The target is a Rap1a immunity protein domain-containing protein from Rhizobium.

Target sequence: MRIHPLLFLAYLILPPSNSALAANFMTVEQFQALCKSDQQGATNYMAGLLDSRAYLEHRFYESIRSQPTRAASWERLRERLLPEYCIPTSSAAQVTQELCHWLDTHELKSTTSMSAAVNRAFPKKFPCPEE

Starting antibody Fv, with heavy (HC) and light (LC) chains each numbered sequentially: VH: QVQLQQSGAELVKPGASVKLSCKASGYTFTSDIIYWVKQRPGQGLEWIGEIYMNYASSNFNEKFKSKATLTVDKSSSTAYMQLSSLTSEDSAVYYCTRRVKYFYWGQGTLVTVSA VL: DIQMTQSPASLSVSVGETVTITCRASENIYNKLAWYQQKQGKSPQLLVYAASKLRDGVPSRFSGSGSGTQYSLKINSLQSEDFGSYYCQHGSYLSLTFGGGTKLEIK

This is the structural model for those sequences.
Amino acid sequence: MRIHPLLFLAYLILPPSNSALAANFMTVEQFQALCKSDQQGATNYMAGLLDSRAYLEHRFYESIRSQPTRAASWERLRERLLPEYCIPTSSAAQVTQELCHWLDTHELKSTTSMSAAVNRAFPKKFPCPEE
Amino acid sequence: QVQLQQSGAELVKPGASVKLSCKASGYTFTSDIIYWVKQRPGQGLEWIGEIYMNYASSNFNEKFKSKATLTVDKSSSTAYMQLSSLTSEDSAVYYCTRRVKYFYWGQGTLVTVSA
Amino acid sequence: DIQMTQSPASLSVSVGETVTITCRASENIYNKLAWYQQKQGKSPQLLVYAASKLRDGVPSRFSGSGSGTQYSLKINSLQSEDFGSYYCQHGSYLSLTFGGGTKLEIK
């Protein structure tokens, strides 16, 4: 039994696609594939992304509390780095479903990272209520 | 629409404790902090402390550190404040508030401490 | 710790007058200041946020101004429904600090 060495080498030596894919674990294109074929996988990724955002928010909270004379600087940095949005549900599955639909109806570069996509989409999709 | 629903009025005796609740509804935030505020009759607004819902981390105005205890039930999105060793000075309306775009307030809970 | 000094503590005025309430912060608060109106028996109601931005539905006779450590709420042509208490509030991500309040009464 022999595997064709040129086919195996060609697969192994092919340069990776655009370096943007090598710089990101999850792109819009990959996430949209999960939206279609593995809804639980998409939900698990979203839950992780939202948990990471929540952890980062808490790190700002701790920094502000531990350095009260620098609180204004920390607050301004947080506002610049973390776009504000207000998700109207506690279900990660529902948030994921909404995002999957939004991505199908809006043009983003397929190599855009999912963390960048969420931070651009969610302020528009889930604006914070006025009252 | 009110996003914060507070528990009903309390009539309690001096020396007792009371536990007030504040149920948050409608929105999930990556940063969800419930703040507590005291207002005595005819007096101004006074910050008691706050609790970070996801981590149950709390911070207090030094004046209230020995008076108030803050807890959270994440599954029901409910924050609690327990006031201990009540005196007539603790008779007040107690508000919870949370920041969305700006601060939203609960309707307040009246606590009356009377012998 | 930021302290908010609000003045005057009370004010007796007539309908139609113009009123200015001031609030001074102990340090620069970068326009993170709100103004509230409170009617007796009610929770505080937001009027102005970010020092000068009017909440939707608040009458245009209300205006906020200021920067740094000095802020003002102005009420032009006072109406009968404007009587009550007013509070400034510095609110960062973590900190709630209130001015002492201004009781606005009918003369």

Every binding outcome here rests on computed assessments of predicted structures, not on measurements.

## Trial 1: HC position 52

HC Y52M replaces a CDR-H2 tyrosine that rests against target H58 and Y61 and hydrogen-bonds to the H58 backbone. The mutation is predicted to strengthen binding and enters the current lead. Methionine gives up the hydrogen bond but keeps both neighbors and reaches target E57, suggesting that nonpolar fit matters more here than the hydroxyl.

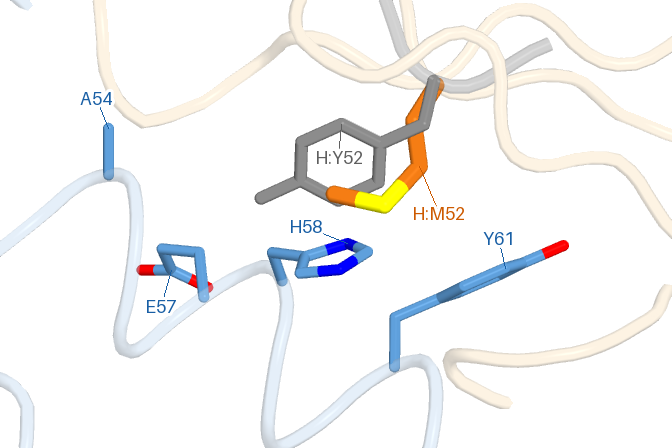
HC Y52M near target E57, H58 and Y61, with the old side chain gray, the new one orange and target residues blue. Throughout, dashed lines are the polar contacts of just the one model drawn; a bond that most other predictions lack is treated as absent in the text.

## Trial 2: HC 52 and 101, LC 93

This trial combines HC M52L/K101P with LC Y93R. HC M52 touches target E57, H58 and Y61, and HC K101 forms a salt bridge with target E130. LC Y93 hydrogen-bonds to target E57 and E75 while contacting F60, Y61, I64 and R78.

The combination underperforms in silico. The variant cannot be placed reliably on the target, so its contacts and each mutation's share remain unknown.

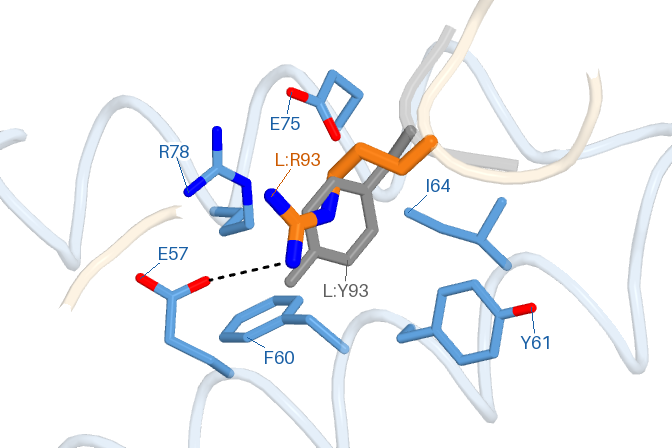
LC Y93R with target E57, F60, Y61, I64, E75 and R78.

## Trial 3: HC position 55

HC Y55V shrinks a side chain lying against target A54, Y55 and H58. Weaker binding is predicted. Valine retains only H58, probably because it is too short to cover the helix surface that the ring spans.

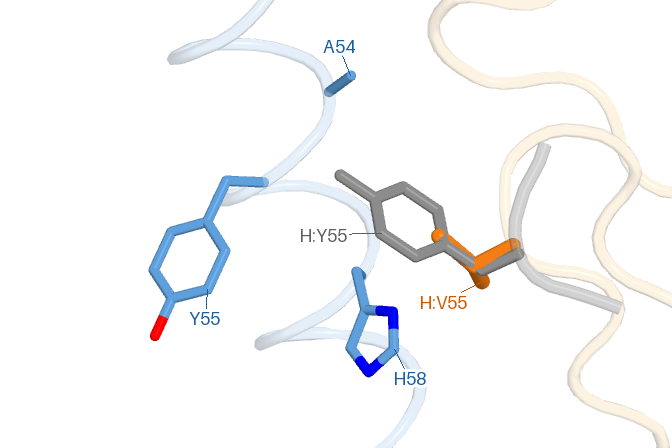
HC Y55V beside target A54, Y55 and H58.

## Trial 4: LC position 32

LC K32L removes a lysine that touches target E75 and pairs with E79. The change is computed to be unfavorable. Leucine contacts target A72 and E75 but cannot form the salt bridge, so this acidic patch seems to prefer a positive partner.

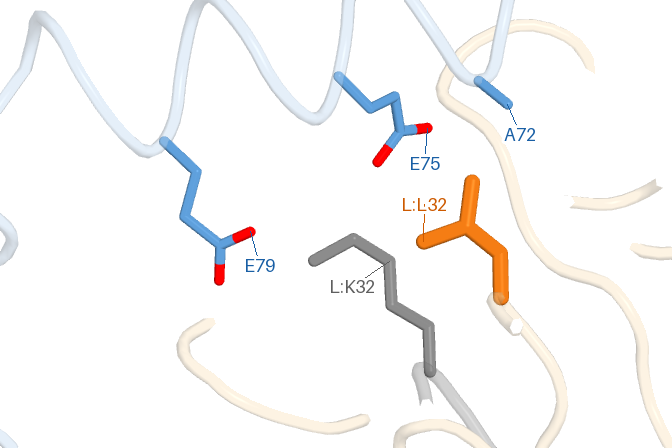
LC K32L near target A72, E75 and E79.

## Trial 5: HC 57 and 99, LC 28

HC S57G/R99Y accompanies LC N28L. HC S57 touches target Y61 and hydrogen-bonds to E62, while HC R99 bridges to target E75 and E79 despite lying near positive R78. LC N28 has no lasting target contact.

Together they are predicted to weaken binding. None of the new residues engages the target consistently. The lost polar contacts are a plausible cause, though their effects cannot be separated.

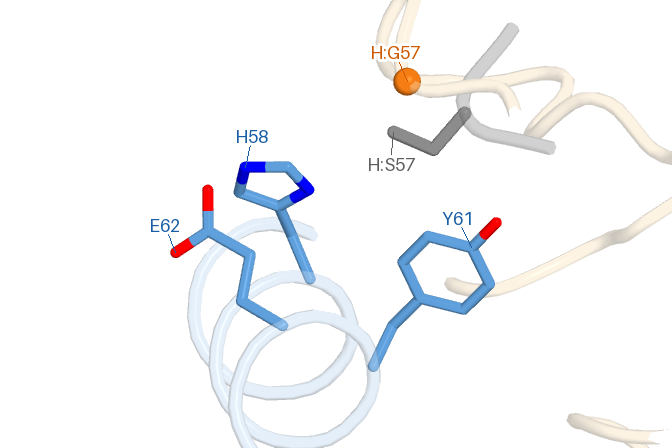
HC S57G with target H58, Y61 and E62.

## Trial 6: HC 55, LC 93 and 95

HC Y55F and LC Y93F/S95L remove hydroxyl groups. HC Y55 covers target A54, Y55 and H58, LC Y93 reaches from target E57 to R78, and LC S95 makes no regular contact.

Predicted binding is essentially unchanged, and the current lead stays. HC F55 preserves the tyrosine's contacts, LC F93 keeps only target R78, and LC L95 gains target I64. Gains may offset losses.

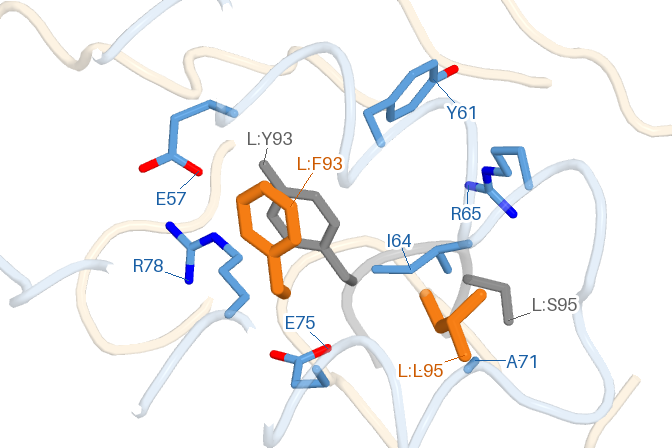
LC Y93F/S95L among target E57, Y61, I64, R65, E75 and R78.

## Trial 7: HC 52 and 101, LC 93

HC M52L/K101S joins LC Y93R. These alter the methionine against target E57, H58 and Y61, the lysine paired with target E130, and the tyrosine bonded to target E57 and E75.

This variant underperforms the current lead in silico. HC L52 loses target E57, and HC S101 trades the salt bridge for a hydrogen bond to the target P129 backbone. LC R93 pairs with target E84 but sits near R78. Charge repulsion and lost contacts could both contribute.

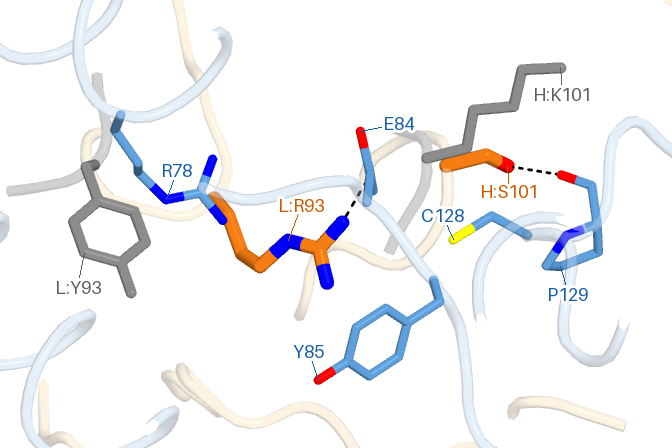
LC Y93R and HC K101S near target R78, E84 and P129, with the old binder overlaid on the new pose.

## Trial 8: HC 52, LC 55 and 56

HC M52N comes with LC R55A/D56K. HC M52 lies against target E57, H58 and Y61, LC R55 forms a salt bridge with target E131, and LC D56 sits near the similarly charged target E130.

The set is computed to be unfavorable. HC N52 only grazes target H58, LC A55 loses contact, and LC K56 touches target E131. Removing a repulsion apparently fails to compensate for the lost packing and salt bridge.

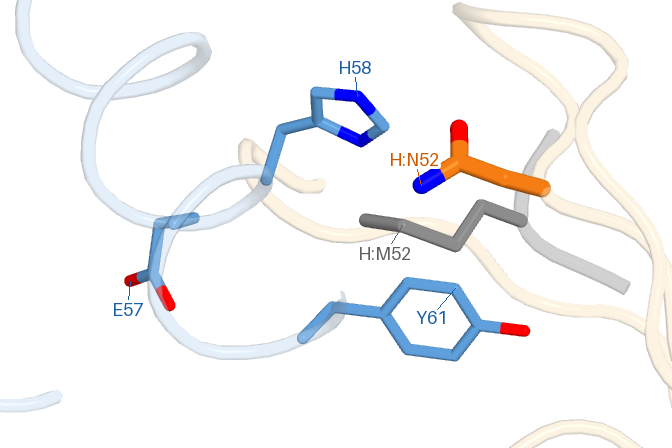
HC M52N beside target E57, H58 and Y61.

## Trial 9: HC position 28

HC T28S trims a threonine touching target C86. It makes little difference in silico and is not retained. Serine keeps C86 and hydrogen-bonds to the target Y85 backbone, so the methyl group appears dispensable.

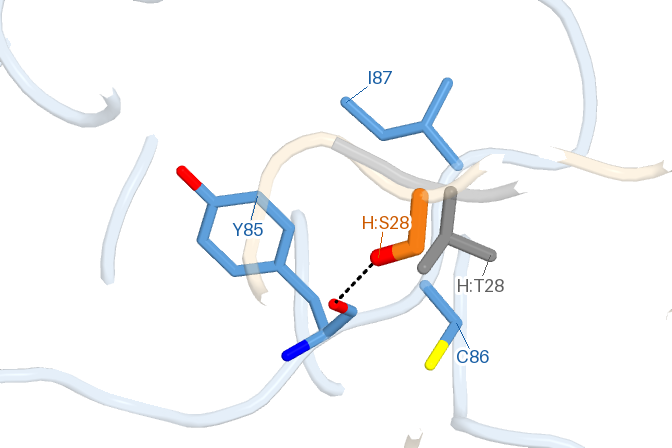
HC T28S near target Y85, C86 and I87.

## Trial 10: HC position 52

HC M52F puts a ring where methionine meets target E57, H58 and Y61. The computed result is about even, and methionine stays. Phenylalanine touches the same residues, consistent with a site that accepts either a flexible or an aromatic nonpolar group.

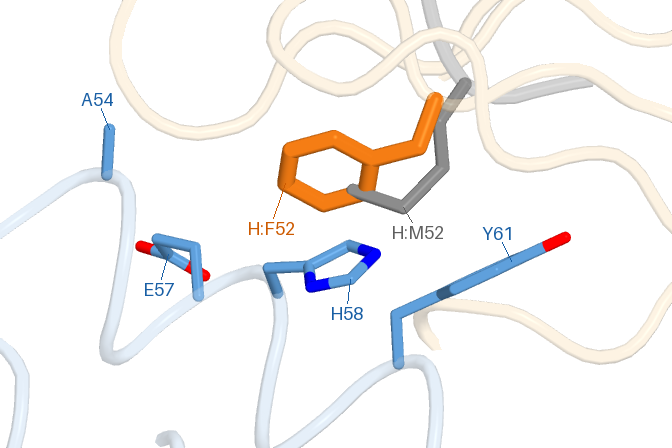
HC M52F with target A54, E57, H58 and Y61.

## Trial 11: HC position 50

HC E50W replaces a glutamate that touches and hydrogen-bonds to target Y61. The mutation is predicted to weaken binding. No dependable binding arrangement emerges, so crowding by tryptophan and loss of the hydrogen bond are only possible explanations.

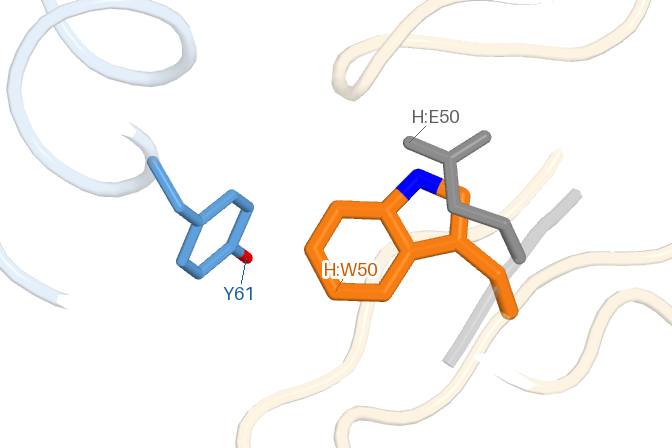
HC E50W with target Y61.

## Trial 12: HC position 30

HC T30I alters a residue that contacts target R53 and Y85 and hydrogen-bonds to the Y85 backbone. Predicted binding holds roughly steady, leaving the current lead in place. Isoleucine adds target A54 and E57, perhaps balancing the lost hydrogen bond.

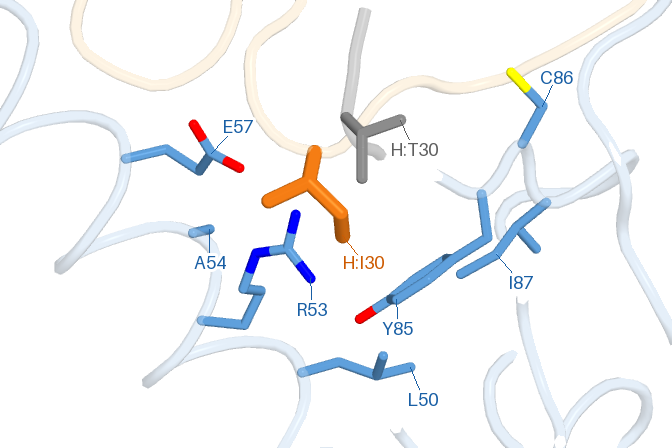
HC T30I among target R53, A54, E57 and Y85.

## Trial 13: HC 102, LC 32 and 92

HC Y102L is combined with LC K32Y/S92W. HC Y102 hydrogen-bonds to the backbone of target E130 and E131, LC K32 pairs with target E79, and LC S92 brushes target E75.

In silico, the variant underperforms. Its placement is too uncertain for reading contacts. Losing the lysine may hurt, as in trial 4, but no mutation can be singled out.

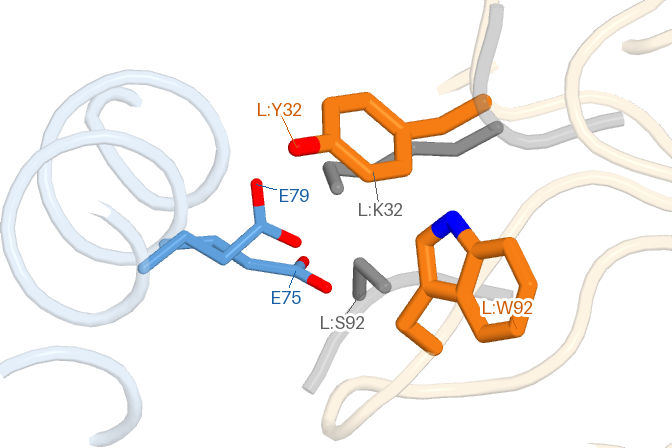
LC K32Y/S92W near target E75 and E79, with the variant overlaid on the earlier design's pose.

## Trial 14: LC position 94

LC L94V shortens a CDR-L3 side chain nestled against target Y61, I64 and R65. It outperforms the current lead by a wide margin in silico and is carried forward. Valine keeps the same neighbors, while HC Y27 gains target I87 and HC T30 hydrogen-bonds to target R53. A smaller residue may let the antibody settle better, but the contacts do not clearly explain so large a gain.

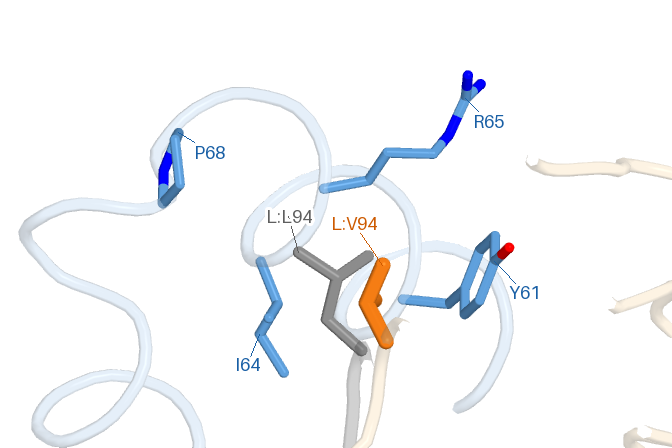
LC L94V beside target Y61, I64 and R65.

## Trial 15: HC position 55

HC Y55Q substitutes an amide for the ring covering target A54, Y55 and H58. This is computed to be unfavorable. Like valine, glutamine retains only H58. Since phenylalanine keeps the full set, the aromatic surface probably matters more than polarity.

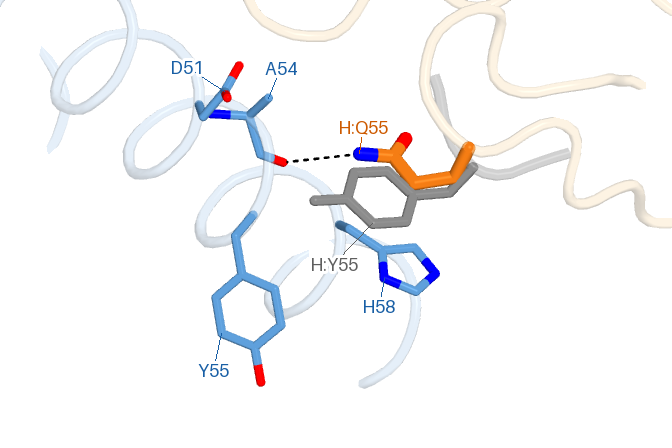
HC Y55Q near target A54, Y55 and H58.

## Trial 16: HC 32, 33 and 100

HC D32Y/I33L/V100L changes CDR-H1 and CDR-H3. HC D32 has no persistent target contact, HC I33 touches target Y61, and HC V100 touches target C128.

The combination is predicted to strengthen binding and becomes the current lead. HC Y32 reaches target A54 and E57, HC L33 keeps target Y61, and HC L100 shifts to target C86. Nearby, HC F29 gains target L50 and I87. Added packing and one less negative charge near target E57 may help, though no mutation is isolated.

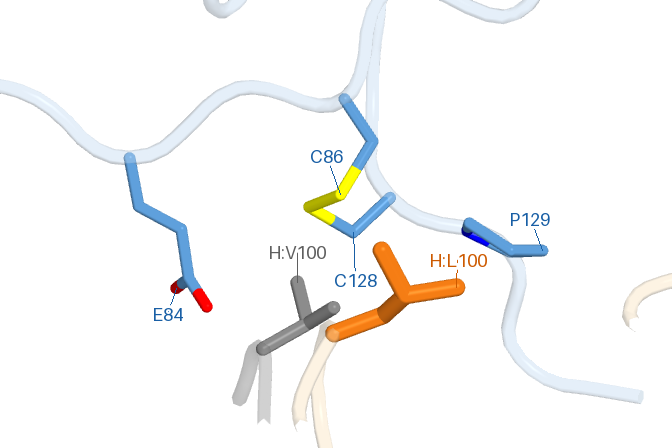
HC V100L with target E84, C86, C128 and P129.

## What the predictions favor

The best design carries HC D32Y/I33L/Y52M/V100L and LC L94V. It far outperforms the starting antibody in silico, and its interface is modelled with confidence.

Final sequence: VH: QVQLQQSGAELVKPGASVKLSCKASGYTFTSYLIYWVKQRPGQGLEWIGEIMMNYASSNFNEKFKSKATLTVDKSSSTAYMQLSSLTSEDSAVYYCTRRLKYFYWGQGTLVTVSA VL: DIQMTQSPASLSVSVGETVTITCRASENIYNKLAWYQQKQGKSPQLLVYAASKLRDGVPSRFSGSGSGTQYSLKINSLQSEDFGSYYCQHGSYVSLTFGGGTKLEIK

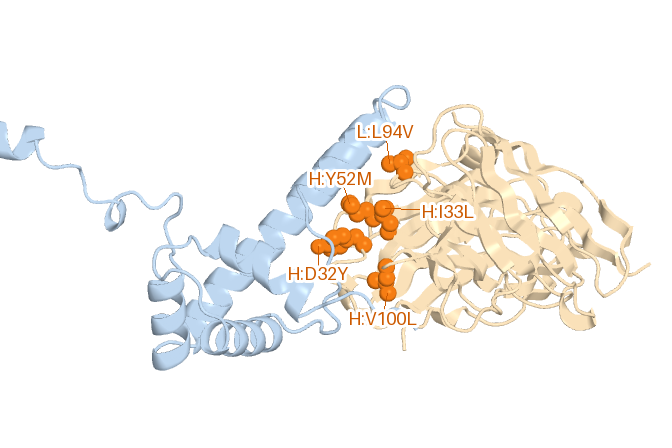
The final complex, with the target pale blue, the binder pale orange and side chains that differ from the start as orange spheres.

Along the target helix from A54 to R65, the predictions favor methionine or phenylalanine at HC 52, an aromatic ring at HC 55, glutamate at HC 50 and compact valine at LC 94. LC Y93 links this helix to target E75 and R78. HC Y32, L33 and L100 are favored as a group, while HC Y27 and F29, never varied, cover the loop around target I87.

At the acidic patches, the predictions support lysine at LC 32 for target E79 and, less directly, at HC 101 for target E130. They disfavor valine or glutamine at HC 55, tryptophan at HC 50 and leucine at LC 32. Arginine at LC 93 and asparagine at HC 52 also merit caution, although both appear only alongside other mutations.